The target is a DUF1488 domain-containing protein from Burkholderiales.

Target sequence: MMAIHFPRRPGVYTINTTVAFPAQLNGFDVICEIAVEAPQDHFGASSASGPNLVAAFEANRAMIEVIAREKLPQRAPAGRCVLESADF

Starting minibinder sequence: SEEEEEEEEEEEPEEWLKEYLVRSQIYRMEKIVKALKPNPSVKEEAIEIKKKIEEIKKAPDASLEELQKKINELWKMVDKLIERVEKEEQQ

The two are predicted to dock like this:
Amino acid sequence: MMAIHFPRRPGVYTINTTVAFPAQLNGFDVICEIAVEAPQDHFGASSASGPNLVAAFEANRAMIEVIAREKLPQRAPAGRCVLESADF
Amino acid sequence: SEEEEEEEEEEEPEEWLKEYLVRSQIYRMEKIVKALKPNPSVKEEAIEIKKKIEEIKKAPDASLEELQKKINELWKMVDKLIERVEKEEQQ
């Protein structure tokens, strides 16, 4: 069993057109990101602006973190856990 | 009259990301570059990348945007070296 936690820190819009949020896998810090297409496709973000993307992320964070928990074991070894629209 | 520094409030969204970028991306690239350095075909470029990594570690005053740009550029450089080494291993 892997120990996965999501610290309560604000989501941050990045230059990769994602919203970043923190995770910890077995005590190691991991950056999770959600690509702009996922909030637009699944969570009602009306535009790709940073504030709208962060707001859509925060409003749906519990669900996003459920998906991230599922994907982290496979993706964290590559250095980042990036979620895309297809992951939902 | 203080205008920007609210002390360490939970409204510091960029600070956790800057910390994570160093701890999870910079150190990961450093390990990769260290493993690549013995290969003579990439050694000089690996040394150059390591110098850039050390500059980032010593200069934590960069903005989040600047740090992310530097990290993205470093990954492009590292990926090229990995490709070159992997190509050699197929010979």

Nothing here is measured in the lab: every structure and every effect on binding is a computed prediction.

Step 1. After R28I, the binder likely binds tighter. Its R28 hydrogen bonds to the backbone of target P77 and rests against target G79, and isoleucine keeps only the G79 contact. Elsewhere, binder S24 gains packing and a backbone hydrogen bond at target D29, and binder W75 settles against target R80. The shorter, uncharged side chain may let the helices sit closer to the target. R28I enters the working design.

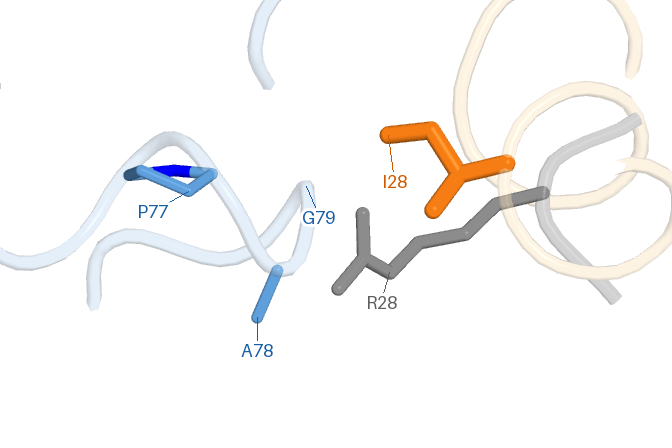
R28I beside target P77, A78 and G79, with the old side chain gray, the new one orange and target residues blue. These views use one predicted model apiece and draw its polar contacts as dashes; a bond that most other predictions lack is treated as absent in the text.

Step 2. Following Y20G/Q25W/E65F/Q68N, predicted binding is greatly reduced. In the working design, Y20 lies across target P22, D29, V30 and I31 and hydrogen bonds to D29. Binder Q25 and Q68 bond to the target backbone at G79 and I15 respectively, while E65 grazes I15. The variant cannot be placed reliably. Removing the tyrosine ring is a plausible cause, though the edits cannot be separated.

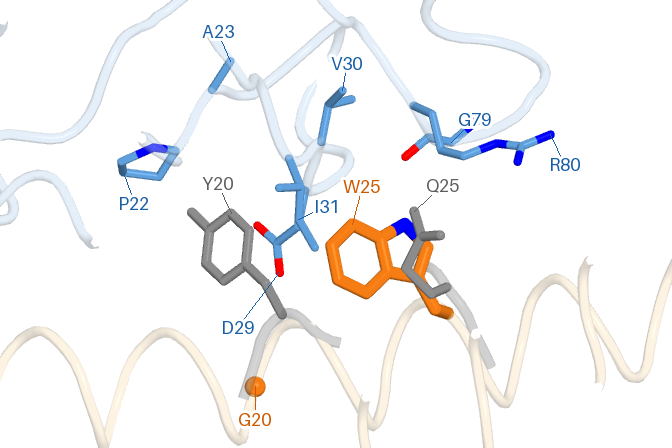
Q25W and Y20G overlaid on the earlier pose, near target P22, D29, I31 and G79.

Step 3. The edits are Q68E/W75Y, and the predicted call is much weaker binding. Binder Q68 sits against target T14 and I15 and bonds to the I15 backbone, while binder W75 leans on target R80. One edit adds a charge and the other brings a smaller ring with a hydroxyl. With no dependable pose for the variant, it is unclear which matters.

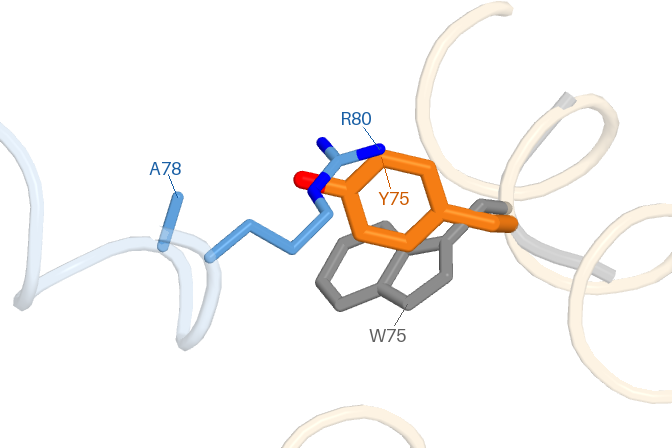
W75Y overlaid on the earlier pose, near target A78 and R80.

Step 4. As far as predicted binding goes, Y20L/R23Q/L64P/N72T is highly detrimental. The binder gives up the Y20 ring, the charge that pairs R23 with target D29, and the N72 amide that bonds to target N16. Its L64 only brushes target V12, but proline there could distort the helix. Any of these might explain why no clear binding mode emerges.

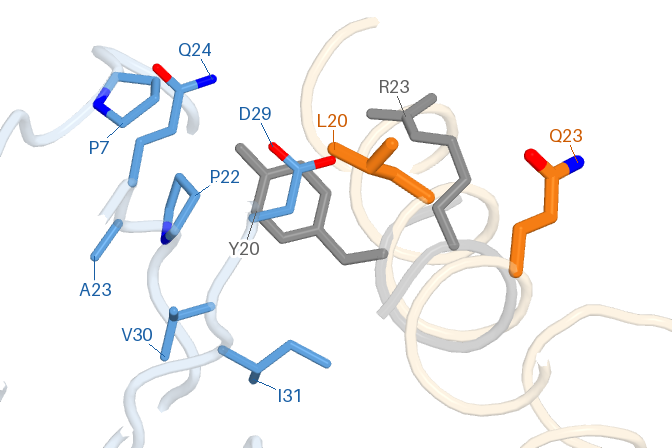
Y20L and R23Q overlaid on the earlier pose, near target P22, D29, V30 and I31.

Step 5. With Q25V/Q68E/W75F/I82H in place, the binder is predicted to bind better. Its V25 loses the glutamine's bond to the backbone of target G79, whereas E68 keeps the packing on target T14 and I15 and the bond to the I15 backbone. Binder F75 covers target G79 as well as R80, and position 82 stays off the interface. Target R80 trades a salt bridge with binder D79 for a hydrogen bond with binder N72.

Phenylalanine may fit this target loop better, but no edit earns the credit alone. Since Q68E is tolerated here, suspicion for step 3 shifts toward the tyrosine at binder position 75. All four edits join the working design.

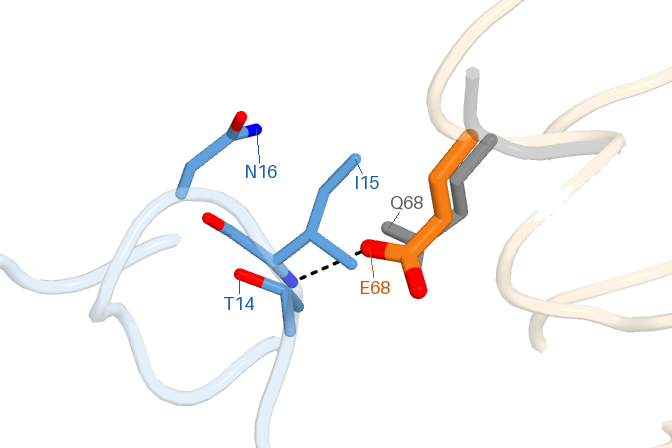
Q68E beside target T14, I15 and N16.

Step 6. After W16Y/Y20I/R23T/K31L, the binder likely binds far more loosely. Its W16 spans target R9, V12, A20, F21 and P22 and hydrogen bonds to the backbone of target P10. The edits shrink that ring system, remove the Y20 ring and end the R23 salt bridge, while binder K31 has only glancing contact with target P77 and A78 to lose. The variant has no reliable placement, perhaps because both aromatic anchors change at once.

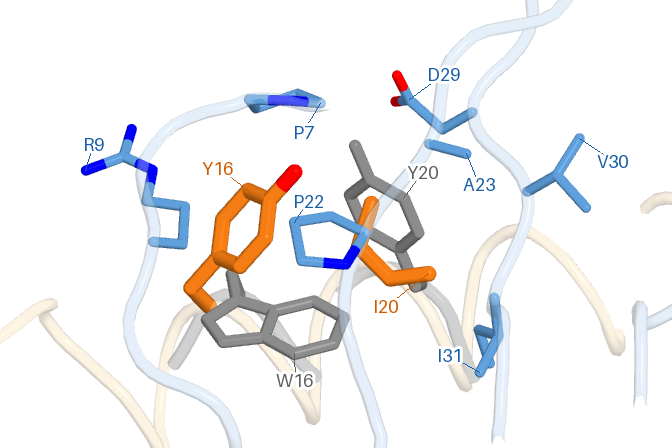
W16Y and Y20I overlaid on the earlier pose, near target R9, P22, D29 and I31.

Step 7. Following L17E/F75L, modelled binding drops sharply. Binder L17 nests among target V12, A20 and I31, a nonpolar patch where a carboxylate would shed water without finding a partner. Binder F75 offers target G79 and R80 a flat face that leucine lacks. No trustworthy pose results. Burying a charge is the more obvious explanation, but either edit could contribute.

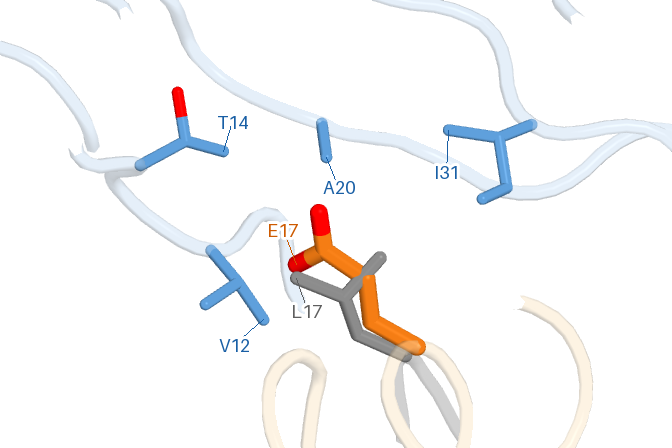
L17E overlaid on the earlier pose, near target V12, T14, A20 and I31.

Step 8. The edits are W16F/N72S, and the prediction is a large loss of binding. Phenylalanine has less surface than binder W16 and no ring NH to offer the backbone of target P10. Serine may be too short to reproduce the bonds from binder N72 to target N16 and R80. The variant's position is uncertain, so both explanations rest on the old contacts.

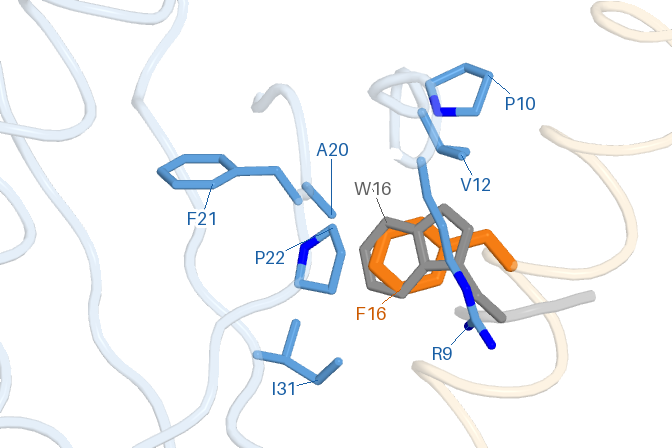
W16F beside target R9, P10, V12, A20, F21 and P22.

Step 9. For expected binding, L21G/L64V is strongly detrimental. Binder L21 presses against target I31, while L64 only skims target V12. The variant finds no convincing place on the target. Glycine removes the hydrophobic contact and tends to loosen a helix, here the one carrying binder W16, L17 and Y20, which makes L21G the likelier cause.

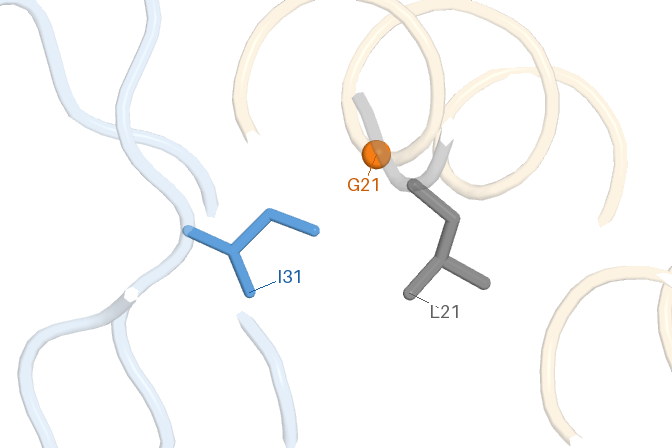
L21G beside target I31.

Step 10. With K31R/K70R in place, the binder is expected to bind far better. Where its K31 hardly reaches target P77 and A78, R31 lies against A78 and hydrogen bonds to its backbone. Binder Y27 also gains a bond to the backbone of target D29. Arginine's broad guanidinium group is well suited to an exposed loop carbonyl. Binder position 70 has no lasting target contact in either form, so the contacts point to K31R, although it is not tested alone. Both edits pass into the working design.

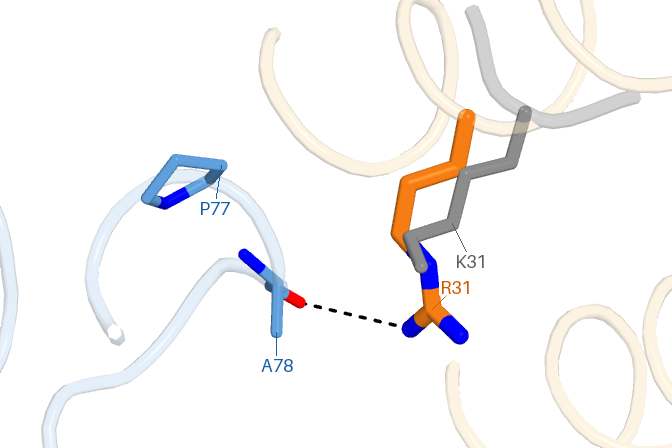
K31R beside target P77 and A78.

Step 11. After D79E, the binder likely binds much more loosely. Neither acid at binder position 79 holds a steady target contact, yet binder Y27 loses its bond to target D29 and its packing on G79, and binder R31 no longer lies against target A78. The effect appears indirect, and the contacts do not show how one extra methylene causes it.

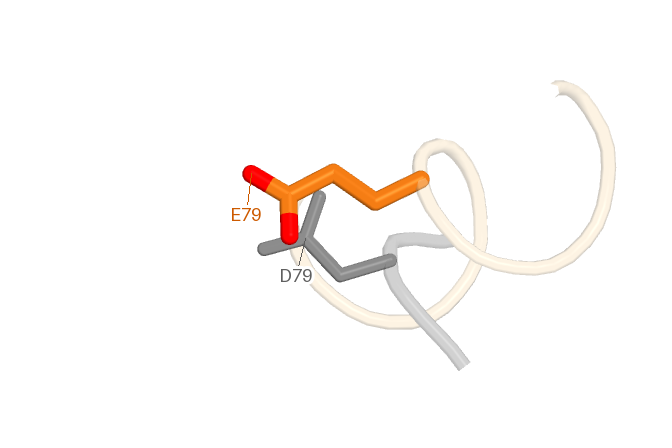
D79E on the binder, with no target residue near enough to draw.

Step 12. Following S24G, computed binding is reduced. In the working design, S24 now just grazes target G79, and glycine keeps no regular contact. So light a touch explains little. The position lies between binder R23 and Y27, so added flexibility in this stretch of helix may be the greater cost.

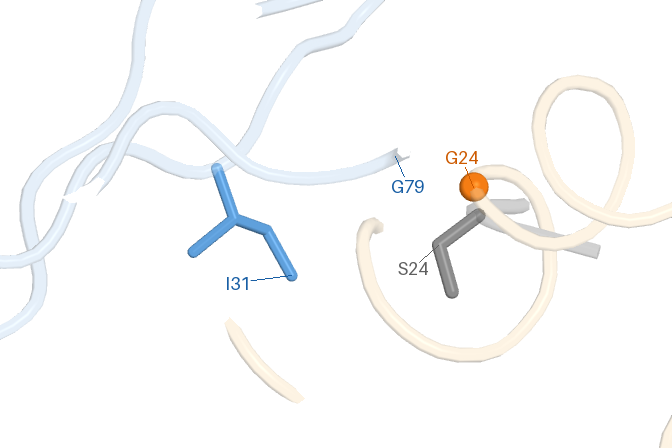
S24G beside target I31 and G79.

Step 13. The edits are R23A/L64Y/E68A/K69A, and the predicted call is a steep fall in binding. The alanines remove the side chains that link binder R23 to target D29, binder E68 to target T14 and I15, and binder K69 to target I15. The tyrosine adds bulk near target V12. The complex is no longer well defined, possibly because separate parts of the interface weaken together.

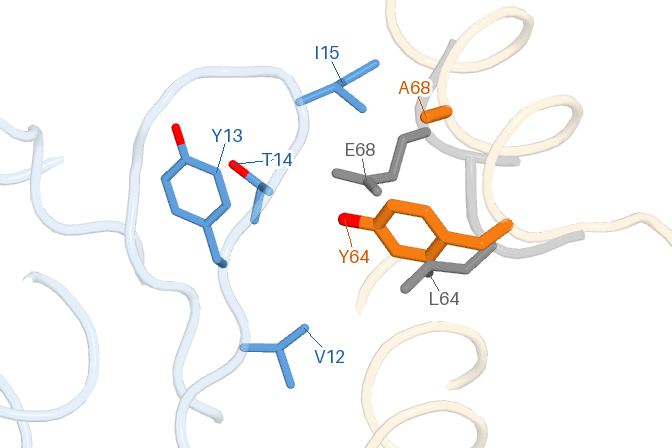
L64Y and E68A overlaid on the earlier pose, near target V12, Y13, T14 and I15.

Step 14. As far as modelled binding goes, L17K/N72M is very damaging. Lysine brings a charge to the nonpolar patch of target V12, A20 and I31, and methionine cannot replace the hydrogen bonds to target N16 and R80. No credible pose remains. Together with step 7, this suggests that binder position 17 suits neither charge, though each variant carries a second edit.

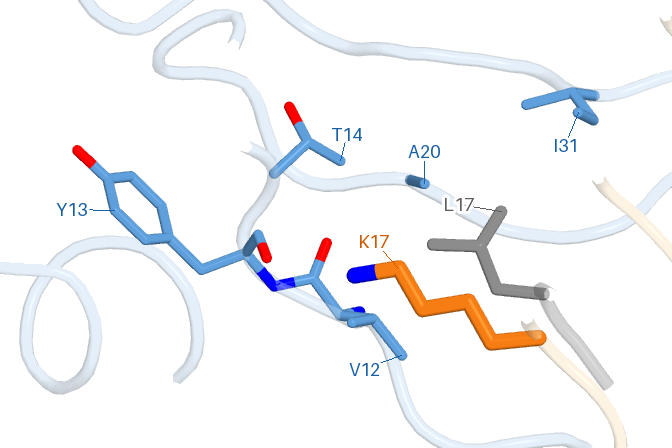
L17K overlaid on the earlier pose, near target V12, A20 and I31.

Step 15. With A35E/V78I in place, the binder is predicted to bind far worse. Neither position engages the target steadily, before or after. As in step 11, binder Y27 loses its hold on target D29 and G79, and binder R31 its packing on target A78. Larger side chains might shift the binder's helices, but the contacts leave the cause open.

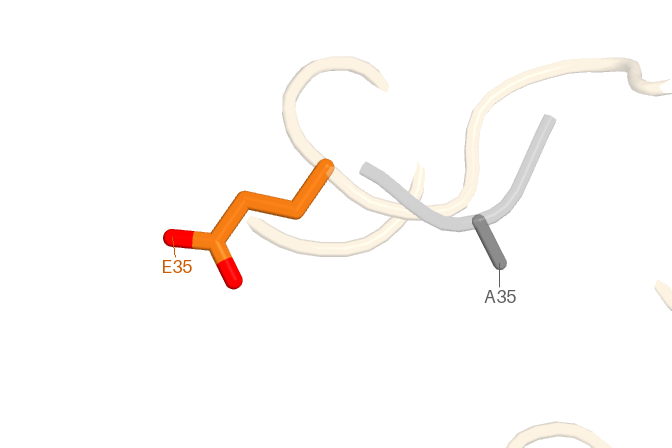
A35E with the old binder overlaid on the new pose and no target residue near enough to draw.

Step 16. After E65R/D79E, the binder likely binds far less tightly. Its R65 rests on target I15, which E65 only brushes, and its Y27 gains contact with target P77 but loses the bond to the backbone of target D29. D79E alone is already costly in step 11, so E65R need not be harmful, but the added packing does not rescue the pair.

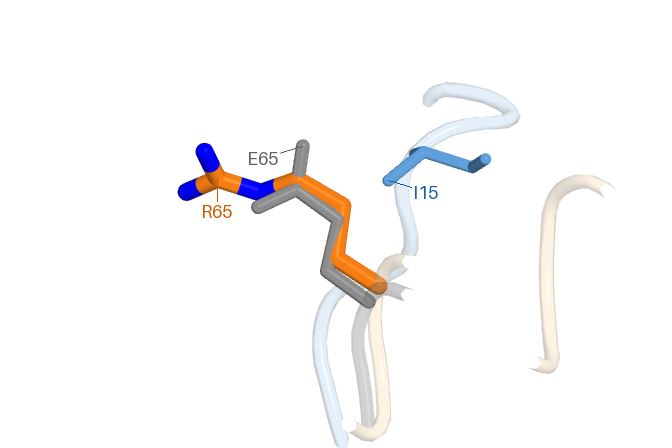
E65R beside target I15.

Step 17. Following R23Y/Y27A/R31K/E65D, predicted binding is heavily reduced. The binder loses its R23 charge opposite target D29, along with the Y27 side chain that bonds to the D29 backbone and covers target V30 and G79. R31K reverses an edit from step 10, while E65D alters only a marginal contact with target I15. The variant has no settled pose, and the blame cannot be divided.

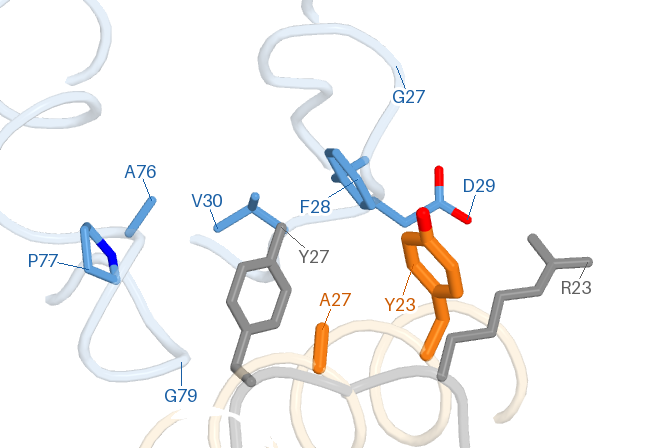
Y27A and R23Y overlaid on the earlier pose, near target D29, V30, P77 and G79.

Step 18. The edit is I28T, and the prediction is much weaker binding. In the working design, I28 no longer has a persistent target contact, and threonine makes none either. The neighboring binder Y27 nevertheless loses its bond to the backbone of target D29. Threonine is more polar and less favorable in a helix, so it may disturb the support for that tyrosine.

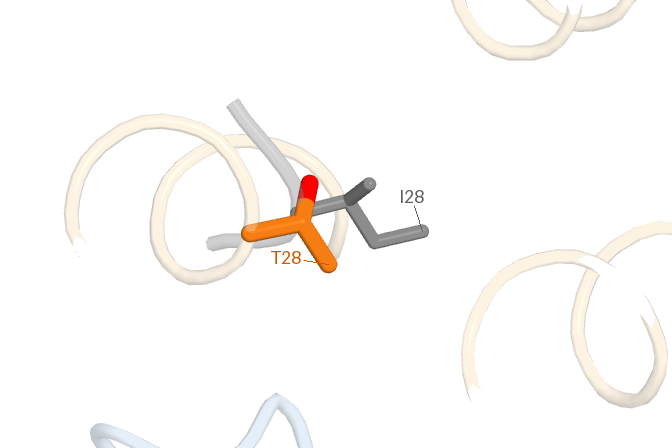
I28T on the binder, with no target residue near enough to draw.

The best design overall is the working design from step 10, carrying Q25V/R28I/K31R/Q68E/K70R/W75F/I82H. It is predicted to bind far better than the start, with a confidently modelled interface.

Final sequence: SEEEEEEEEEEEPEEWLKEYLVRSVIYIMERIVKALKPNPSVKEEAIEIKKKIEEIKKAPDASLEELEKRINELFKMVDKLHERVEKEEQQ

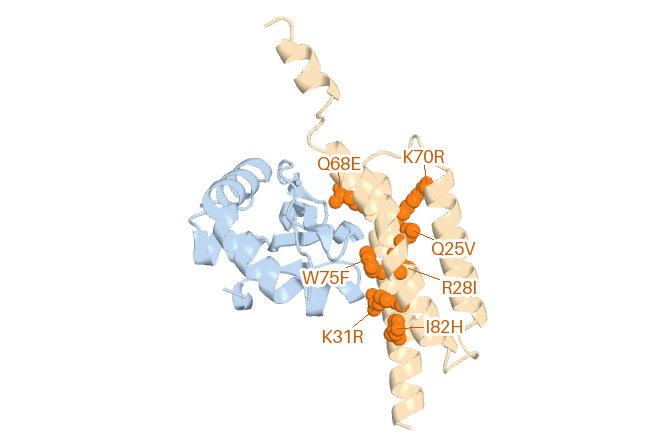
The whole final complex, with the target pale blue, the binder pale orange and side chains that differ from the start as orange spheres.

The predictions favor a binder helix that lays large aromatic and aliphatic side chains over the target's strands. Binder W16 and Y20 combine broad packing with hydrogen bonds, while L17 and L21 cover the nonpolar surface around target V12, A20 and I31. Target D29 is best met by a positive charge at binder position 23 and tyrosines at 20 and 27. The target loop from A78 to R80 suits arginine at binder position 31 and phenylalanine at 75. Binder N72 supplies an amide bridging target N16 and R80, and the long polar side chains of binder E68 and K69 lie against target I15. Many of these preferences are inferred from grouped edits.

The predictions disfavor a charge at binder position 17, smaller side chains at 16 and 20, and glycine or proline in the contacting helices. They also favor keeping binder I28 and D79, and the A35 and V78 pair. These have no steady target contact, yet the variants that replace them in the final design all lose the bond from binder Y27 to the target D29 backbone and are expected to bind far worse.